# Mutating a nanobody against a Pseudomonas DUF1493 family protein

The starting design is a 120-residue nanobody that lies against a largely helical surface of its target, a DUF1493 family protein from Pseudomonas. All structures and binding effects here come from computation, and none is an experimental measurement.

Target: MSRFLSSAELHGVLGDLVKDPEMDLNGICVRLQLDLRDLLNQLALAMARFFSEGAWDFHDCDYVMNILFSDIVDLSMHADMPEPAFSIYLAFDAGEYWHRGDTKDECPWEKWTRPDIERILREVGSSAAATAIHQA

Starting nanobody: EVQLVESGGGLVQPGGSLRLSCAASGFTFSSHVMSWVRQAPGKGLEWIGRIYTEGPTKYNPSLKSLVTISRDNSKNTLYLQMNSLRAEDTATYYCATYEELESGGHKMYWGQGTTVTVSS

The two are predicted to dock like this:
């Protein structure tokens, strides 16, 4: 990642995305001096953290990740898959439905999303510790 | 090697219907989540939806009323049914799948695409 968004920048972009799910992120990238891969990864990590911390519920985080999906896969046509953005997307996606063997009294996002999100955040934290710790 | 080949595109009038097919080979089709994605001329990719190994589907909310995804695991074939087509549905339509790499990341596999033109 070339730079980290401030909390104000992050919440501003998230607010804009919710209001206009079809917005072109390239303009945001130019304004914020951030490439699209880094923007997608930071937005996804924010959704993972907000969900993990309980600041946002599953549905709000999942909605944002569903908005980002087309841009994530568009990059993957011409470059490496954006990670951890794609892995975070898949974690939220797994929580949208009951899997084979689930019972109706089990919560899909508690059973499938939360463990994967916690694992992803641990892996990112380990990698950041190996190079430098960045505290947002 | 993973191969995905779309077919069934062509010219259709507004309000018409079309069914696209995606023939898959080189992997265990029944164990993979399959997706449809489209790209209008001069635009970025737009995810249409996916179908999970267990049969559930998920759709882009803006397209949900217009499309139906299905699969036939015995034929290794993915389908996209489109109804009430509009000019804005003109695009190249791709099927896609992904696999987790041993390194922990993912790799996306794409078909060559089939072109749908909606024109009066």
């Amino acid at each position: 990642m070339s730079r980290f968004l401030s909390s104000a920048e992050l919440h501003g972009v998230l607010g804009d995305l919710v209001k206009d799910p079809e917005m072109d992120l390239n303009g945001i990238c130019v304004r914020l001096q951030l490439d699209l891969r880094d923007l997608l990864n930071q937005l996804a990590l924010a959704m993972a953290r907000f969900f993990s911390e309980g600041a946002w519920d599953f549905h709000d985080c999942d909605y944002v990740m569903n908005i980002l999906f087309s841009d994530i896969v568009d990059l993957s046509m011409h470059a490496d898959m954006p990670e951890p953005a794609f892995s975070i997307y898949l974690a939220f996606d797994a929580g949208e439905y009951w899997h084979r063997g689930d019972t109706k009294d089990e919560c899909p996002w508690e059973k499938w999303t939360r463990p994967d999100i916690e694992r992803i955040l641990r892996e990112v934290g380990s990698s950041a510790a190996a190079t430098a710790i960045h505290q947002a | 090697e993973v191969q995905l080949v779309e077919s069934g595109g062509g010219l259709v009038q507004p309000g018409g219907s079309l069914r696209l097919s995606c023939a898959a080979s080189g992997f265990t089709f029944s164990s993979h989540v399959m997706s449809w994605v489209r790209q209008a001329p001069g635009k970025g990719l737009e995810w249409i939806g996916r179908i999970y190994t267990e049969g559930p589907t998920k759709y882009n909310p803006s397209l949900k009323s217009l499309v139906t995804i299905s699969r036939d695991n015995s034929k290794n074939t993915l389908y996209l049914q489109m109804n009430s087509l509009r000019a804005e549905d003109t695009a190249t339509y791709y099927c896609a799948t992904y696999e987790e790499l041993e390194s922990g990341g993912h790799k996306m596999y794409w078909g060559q695409g089939t072109t749908v033109t909606v024109s009066s």

Numbering is sequential along each chain and follows no antibody scheme. The nanobody's framework residues Leu45, Trp47, Tyr94 and Trp110 cover the target helix running through Phe69, Val73 and Met77. In CDR2, Arg50, Tyr52 and Lys58 gather around the target's acidic Asp93. From CDR3, Tyr98 and His106 rest on target Phe86 and Leu90, while Met108 meets target Val73 and Met81.

Each mutant is made from the best design so far and compared with it.

## Glu54→Tyr

Glu54 in CDR2 rests against the target's Arg100. Replacing it with tyrosine is predicted to impair binding severely, and the starting design stays. No reliable bound arrangement emerges, so the cause is uncertain, but a bulky neutral ring may suit this basic loop less well than a flexible acid.

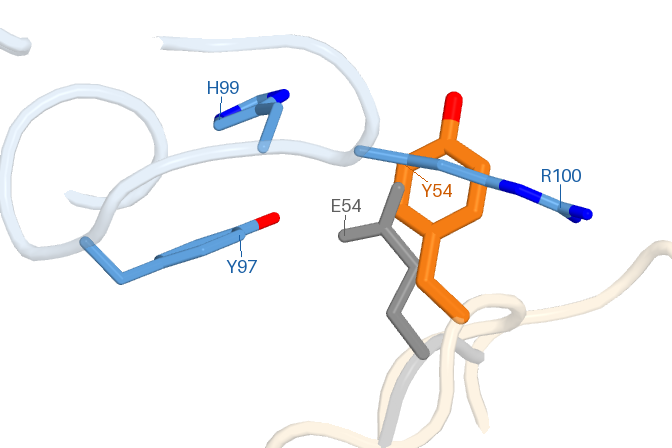
Glu54→Tyr near target Tyr97, His99 and Arg100, with the old side chain in gray, the new one in orange and target residues in blue. Each close-up shows one of several predicted models, with close polar atoms joined by dashes; the text goes by what most predictions agree on, which may be fewer bonds.

## Tyr98→Leu

Leucine takes the place of Tyr98, the CDR3 residue lying on target Phe86 and Leu90. Predicted binding is greatly impaired, so tyrosine remains. The mutant cannot be placed on the target with confidence. Since leucine is also hydrophobic, the patch probably needs the reach or flat face of the ring.

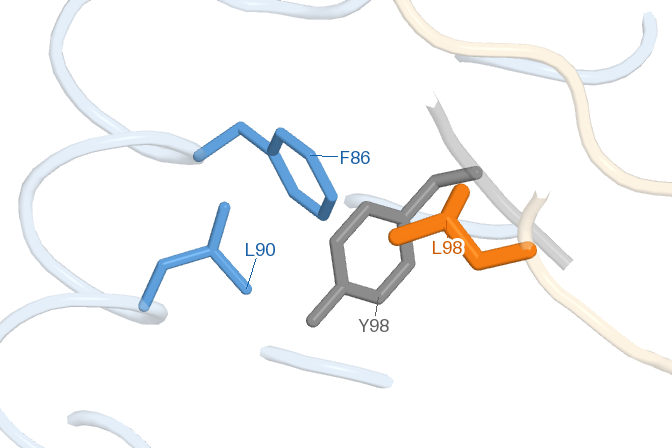
Tyr98→Leu beside target Phe86 and Leu90.

## His106→Leu

His106 in CDR3 hydrogen-bonds to target Glu83, including through a backbone contact, and touches target Phe86, Ser87 and Leu90. Leucine here is predicted to impair binding sharply and is dropped. There is no trustworthy complex to inspect, though a side chain unable to hydrogen-bond is plausibly a poor partner for Glu83.

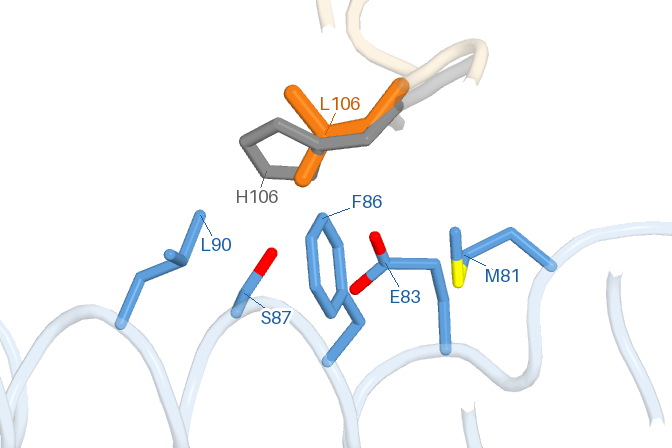
His106→Leu among target Met81, Glu83, Phe86, Ser87 and Leu90.

## Val33→Thr

Val33 sits in CDR1 and has no persistent contact with the target. Threonine, similar in shape but carrying a hydroxyl, is predicted to improve binding, and this mutant becomes the best design so far. Thr33 makes no lasting contact either, so the contacts do not explain the gain. An indirect effect on neighboring loops is possible.

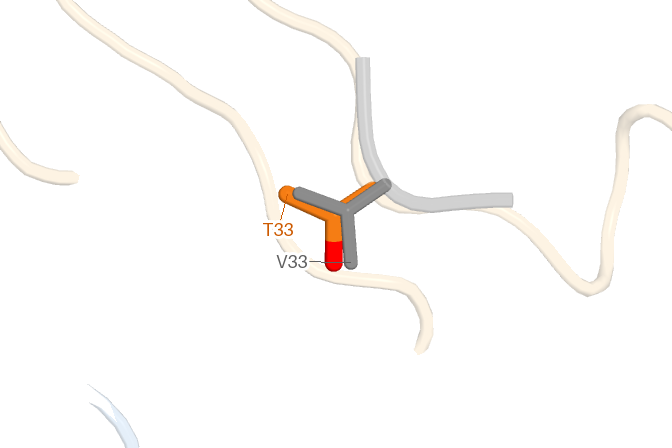
Val33→Thr, with no target residue close enough to be drawn.

## Pro56→Asn

Asparagine replaces Pro56, a CDR2 residue that only grazes target Tyr97. Predicted binding improves, and Asn56 is carried forward alongside Thr33. Its contact with Tyr97 is just as marginal. Proline restricts the backbone and lacks an amide hydrogen, so removing it may let CDR2 settle more comfortably.

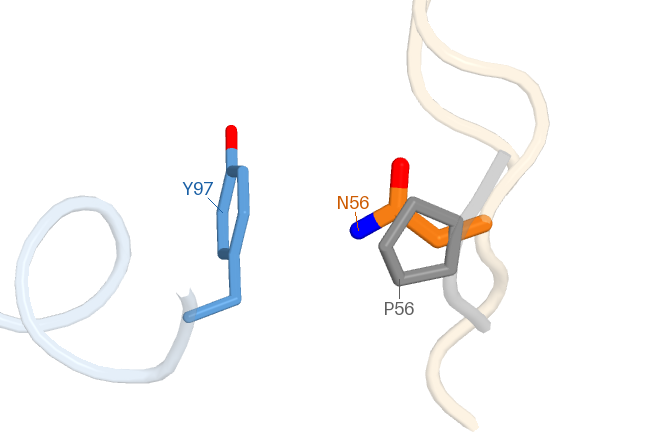
Pro56→Asn next to target Tyr97.

## Glu54→Asp

This mutation shortens the CDR2 acid that leans on target Arg100 by one methylene. It is predicted to impair binding and is not kept. Asp54 merely brushes target Tyr97, the Arg100 contact is gone, and the nanobody's Trp47 loses its backbone hydrogen bond with target Ser70. With the charge unchanged, glutamate's reach seems to matter.

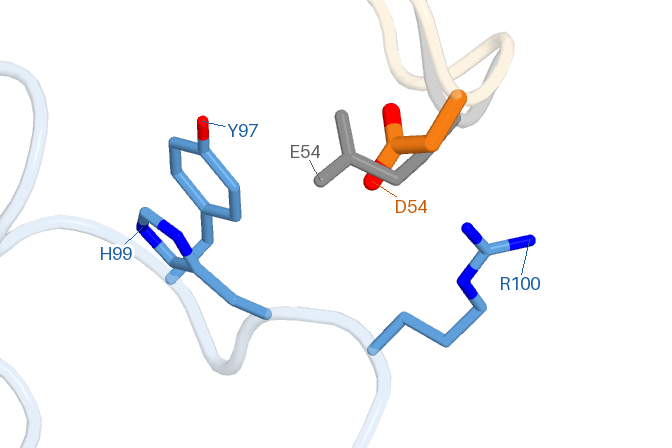
Glu54→Asp with target Tyr97, His99 and Arg100.

## Met108→Tyr

Met108 in CDR3 nestles against target Val73 and Met81. With tyrosine there, computed binding is impaired, so methionine stays. The ring keeps those partners and also reaches target Phe86. Extra contact need not mean a better fit, and a rigid ring with a polar tip may sit less easily here than a flexible chain.

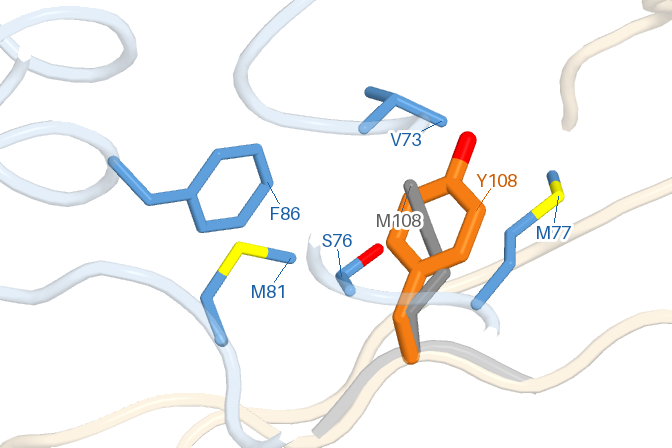
Met108→Tyr among target Val73, Ser76, Met77, Met81 and Phe86.

## Tyr98→Asn

Here a small amide replaces the CDR3 ring covering target Phe86 and Leu90. The prediction is a large impairment of binding, and the mutant is set aside.

Asn98 touches Phe86 but no longer Leu90. The nanobody's Arg50, His106 and Met108 also lose contact with target Phe69, Ser87 and Val73, respectively, although its Leu45 gains a backbone hydrogen bond with target Asp74. Poorer coverage of the hydrophobic patch may shift the whole nanobody.

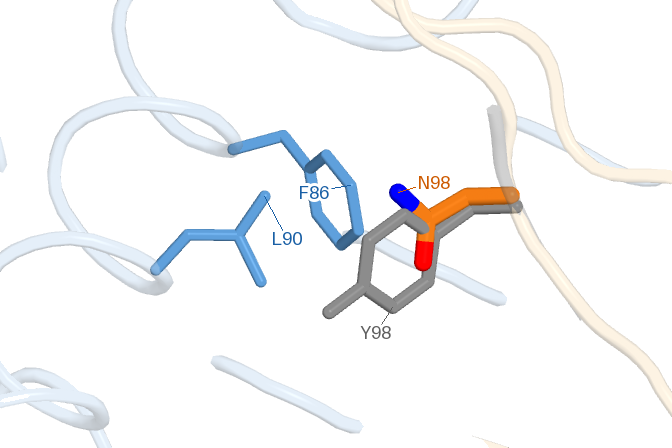
Tyr98→Asn beside target Phe86 and Leu90.

## Tyr52→Arg

Tyr52 in CDR2 hydrogen-bonds to target Asp93 and lies against both that residue and target Tyr97. Arginine is predicted to impair binding heavily and is not adopted. No convincing binding mode is found. Despite the nearby acid, another long cation may crowd the nanobody's Arg50 and Lys58, which already pair with it.

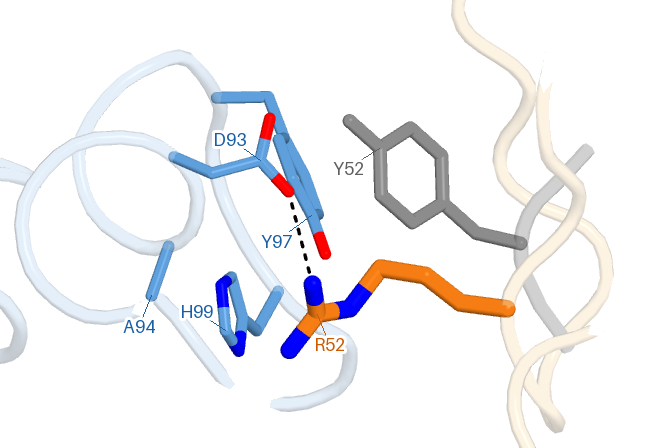
Tyr52→Arg near target Asp93, Ala94, Tyr97 and His99.

## Tyr98→Arg

Arginine goes into the CDR3 position where tyrosine meets target Phe86 and Leu90. Modelled binding is severely impaired, and Tyr98 is retained. The placement of this mutant is too uncertain to give contacts. Arginine has ample length, but burying its charge against nonpolar side chains is probably costly.

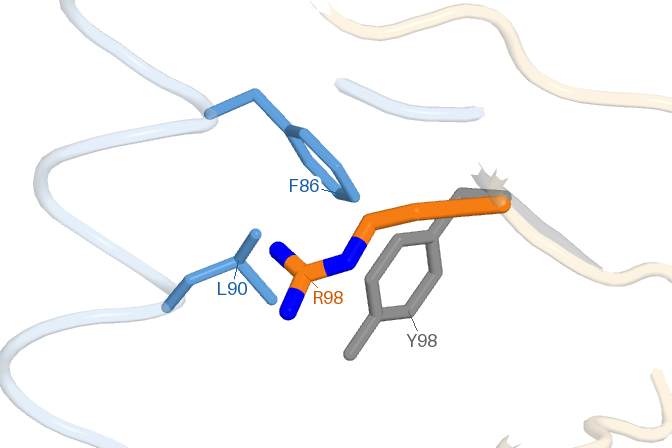
Tyr98→Arg laid onto the earlier design's pose, with target Phe86 and Leu90.

## Lys58→Trp

Lys58 in CDR2 forms salt bridges with target Asp93 and Glu96 and hydrogen bonds with target Asn66 and Tyr89. Swapping it for tryptophan is predicted to impair binding greatly, so lysine stays.

Trp58 only rests against Asn66. The nanobody's Arg50 picks up a salt bridge to Glu96 but stops packing against target Phe69 and Tyr89, and framework Tyr94 leaves target Met77. The likely problem is that a neutral ring cannot replace the charged center of this polar network.

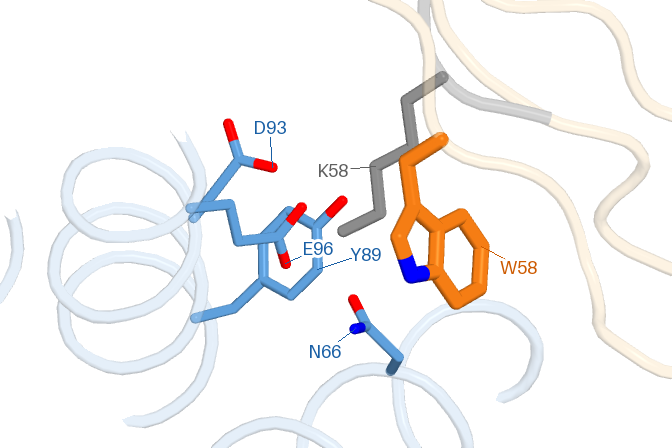
Lys58→Trp among target Asn66, Tyr89, Asp93 and Glu96.

## Tyr52→Phe

Phenylalanine removes the hydroxyl from Tyr52, the CDR2 residue that bonds to target Asp93 and touches target Tyr97. Predicted binding is strongly impaired, and the mutation is discarded.

Phe52 keeps only the Tyr97 contact. The nanobody's Arg50 loses its packing with target Phe69 and its hydrogen bond to target Tyr89, while its Met108 parts from target Val73. One reading is that a large ring fits poorly beside Asp93 when it has no polar group to offer.

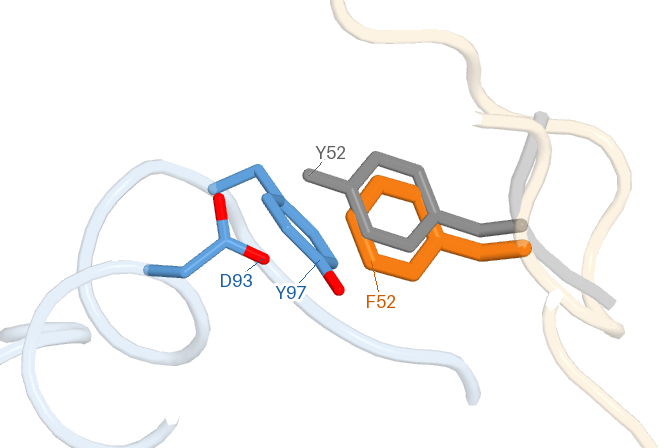
Tyr52→Phe beside target Asp93 and Tyr97.

## Asn56→Leu

Asn56 in CDR2 makes only glancing contact with target Tyr97. Changing it to leucine leaves predicted binding essentially unchanged, and the best design so far keeps asparagine. Leu56 does settle against Tyr97, without evident benefit. This fits the idea that the earlier gain comes from removing proline.

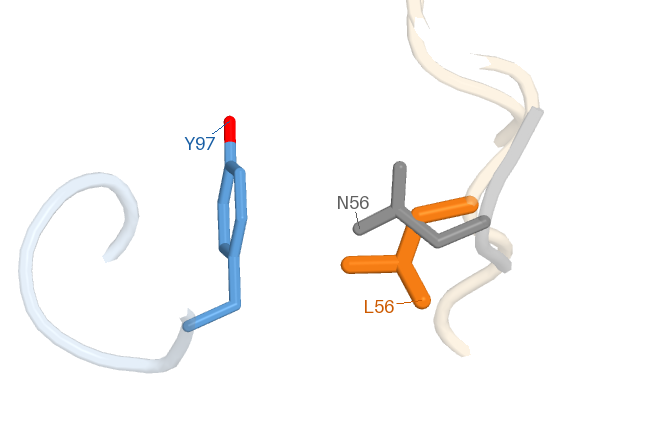
Asn56→Leu next to target Tyr97.

## His106→Ile

Isoleucine replaces the CDR3 histidine that bonds to target Glu83 and spans target Phe86, Ser87 and Leu90. This is predicted to impair binding drastically, so His106 remains. As with leucine, no dependable complex results. Together these mutants suggest that aliphatic bulk cannot stand in for a flat ring able to hydrogen-bond.

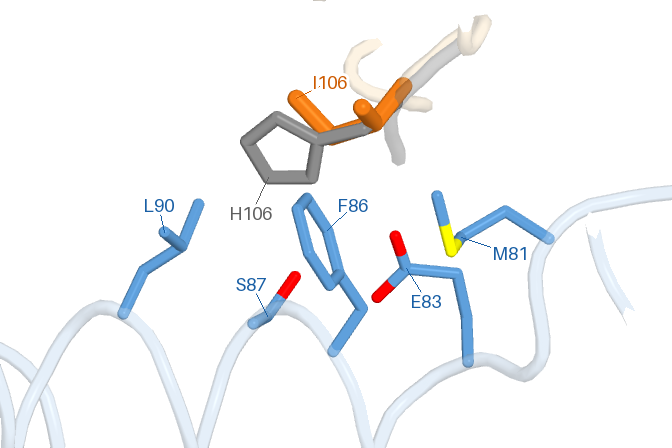
His106→Ile laid onto the earlier design's pose, with target Met81, Glu83, Phe86, Ser87 and Leu90.

## Lys58→Arg

Arginine is substituted for the CDR2 lysine that links target Asn66, Tyr89, Asp93 and Glu96. A large impairment of binding is predicted, and lysine is kept.

Arg58 still pairs with Glu96 and reaches target Asp62, but gives up Asp93, Asn66 and Tyr89. As in the tryptophan mutant, the nanobody's Arg50 loses packing with target Phe69 and Tyr89, and its Tyr94 with target Met77. The site appears to need lysine's compact tip as well as its charge.

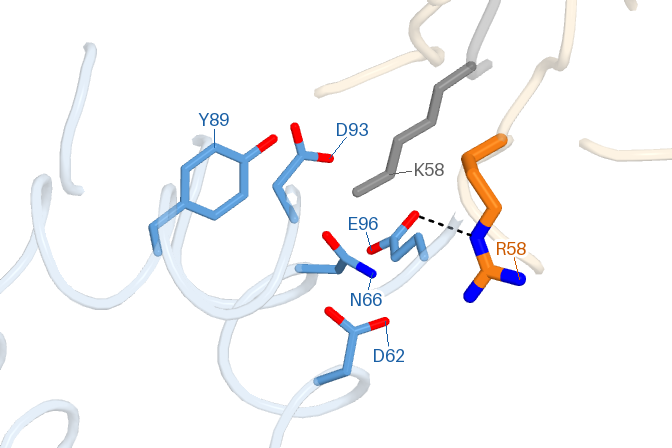
Lys58→Arg among target Asp62, Asn66, Tyr89, Asp93 and Glu96.

## Met108→Leu

Met108, the CDR3 partner of target Val73 and Met81, becomes leucine. Computed binding is badly impaired, and the mutant goes no further. Leu108 only skims target Val73, Ser76 and Met81. Elsewhere, the nanobody's Arg50 leaves target Phe69, and its Lys58 loses the hydrogen bond to target Tyr89. A shorter, branched side chain probably cannot fill the space as methionine does.

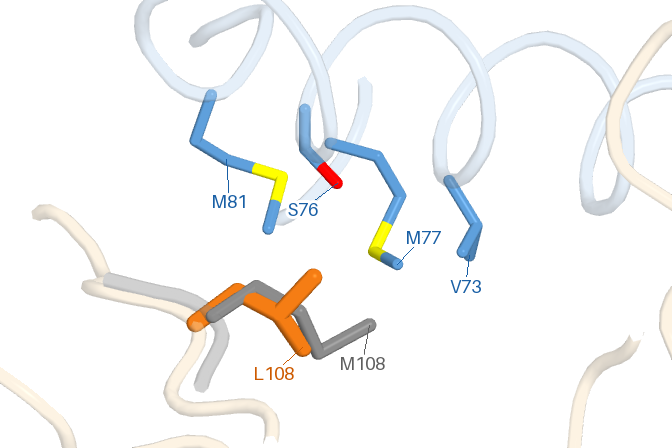
Met108→Leu near target Val73, Ser76, Met77 and Met81.

## Tyr52→Val

Valine replaces the CDR2 tyrosine that hydrogen-bonds to target Asp93 and lies against target Tyr97. The mutation is predicted to improve binding and is carried forward.

Val52 touches only Tyr97, while the nanobody's Glu54 now rests on target His99 and its Asn56 on Tyr97. Its Arg50 loses contact with target Phe69 and Tyr89, so neither those contacts nor the tyrosine's bond to Asp93 looks essential. Phenylalanine also lacks that bond but keeps the bulk, whereas the smaller valine may let CDR2 draw closer to the target loop.

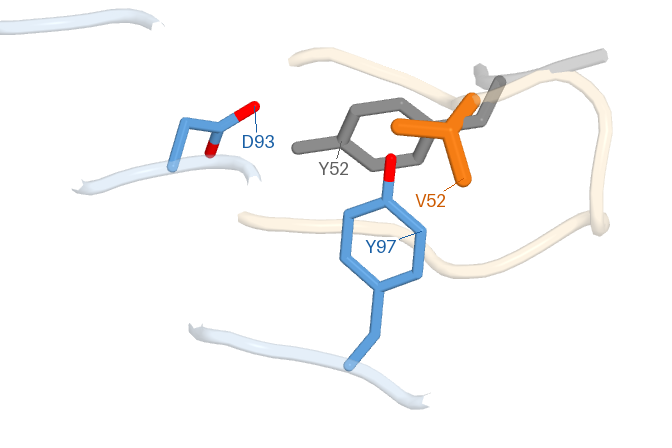
Tyr52→Val beside target Asp93 and Tyr97.

## Val33→Thr + Tyr52→Val + Pro56→Asn

The best design overall combines these mutations. It is predicted to bind far better than the starting nanobody, and its interface is modelled with confidence.

Final nanobody: EVQLVESGGGLVQPGGSLRLSCAASGFTFSSHTMSWVRQAPGKGLEWIGRIVTEGNTKYNPSLKSLVTISRDNSKNTLYLQMNSLRAEDTATYYCATYEELESGGHKMYWGQGTTVTVSS

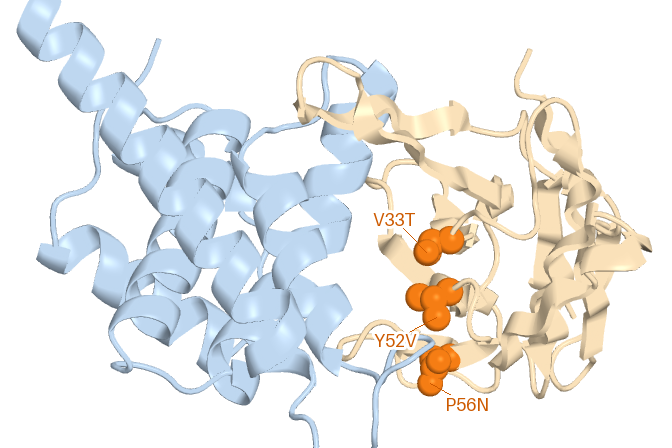
The whole final complex, with the target in pale blue, the nanobody in pale orange and the side chains of Val33→Thr + Tyr52→Val + Pro56→Asn as orange spheres.

## What this target wants from a binder

The predictions favor closely fitted cover for the target's hydrophobic surface. In CDR3, that means an aromatic Tyr98 over target Phe86 and Leu90, a hydrogen-bonding His106 beside target Glu83, and a flexible, unbranched Met108 against target Val73 and Met81. Framework Leu45, Trp47, Tyr94 and Trp110 cover the target helix from Phe69 to Met77, although no mutant tests them.

At the target's acidic Asp93 and Glu96, the favored design supplies positive charge through Lys58 and the untested Arg50, with the lysine also bonding to target Asn66 and Tyr89. Facing the target's Tyr97 and His99, the predictions prefer a small valine at nanobody position 52, the full length of glutamate at 54, and asparagine or leucine over proline at 56. Threonine is favored at 33 without any steady contact.

The changes to avoid, on these predictions, are non-aromatic replacements at nanobody position 98, aliphatic ones at 106, arginine or phenylalanine at 52, and large rings at 54, 58 or 108. Even Glu54→Asp, Lys58→Arg and Met108→Leu impair modelled binding, which suggests that this surface selects for side-chain length and shape as well as chemical class.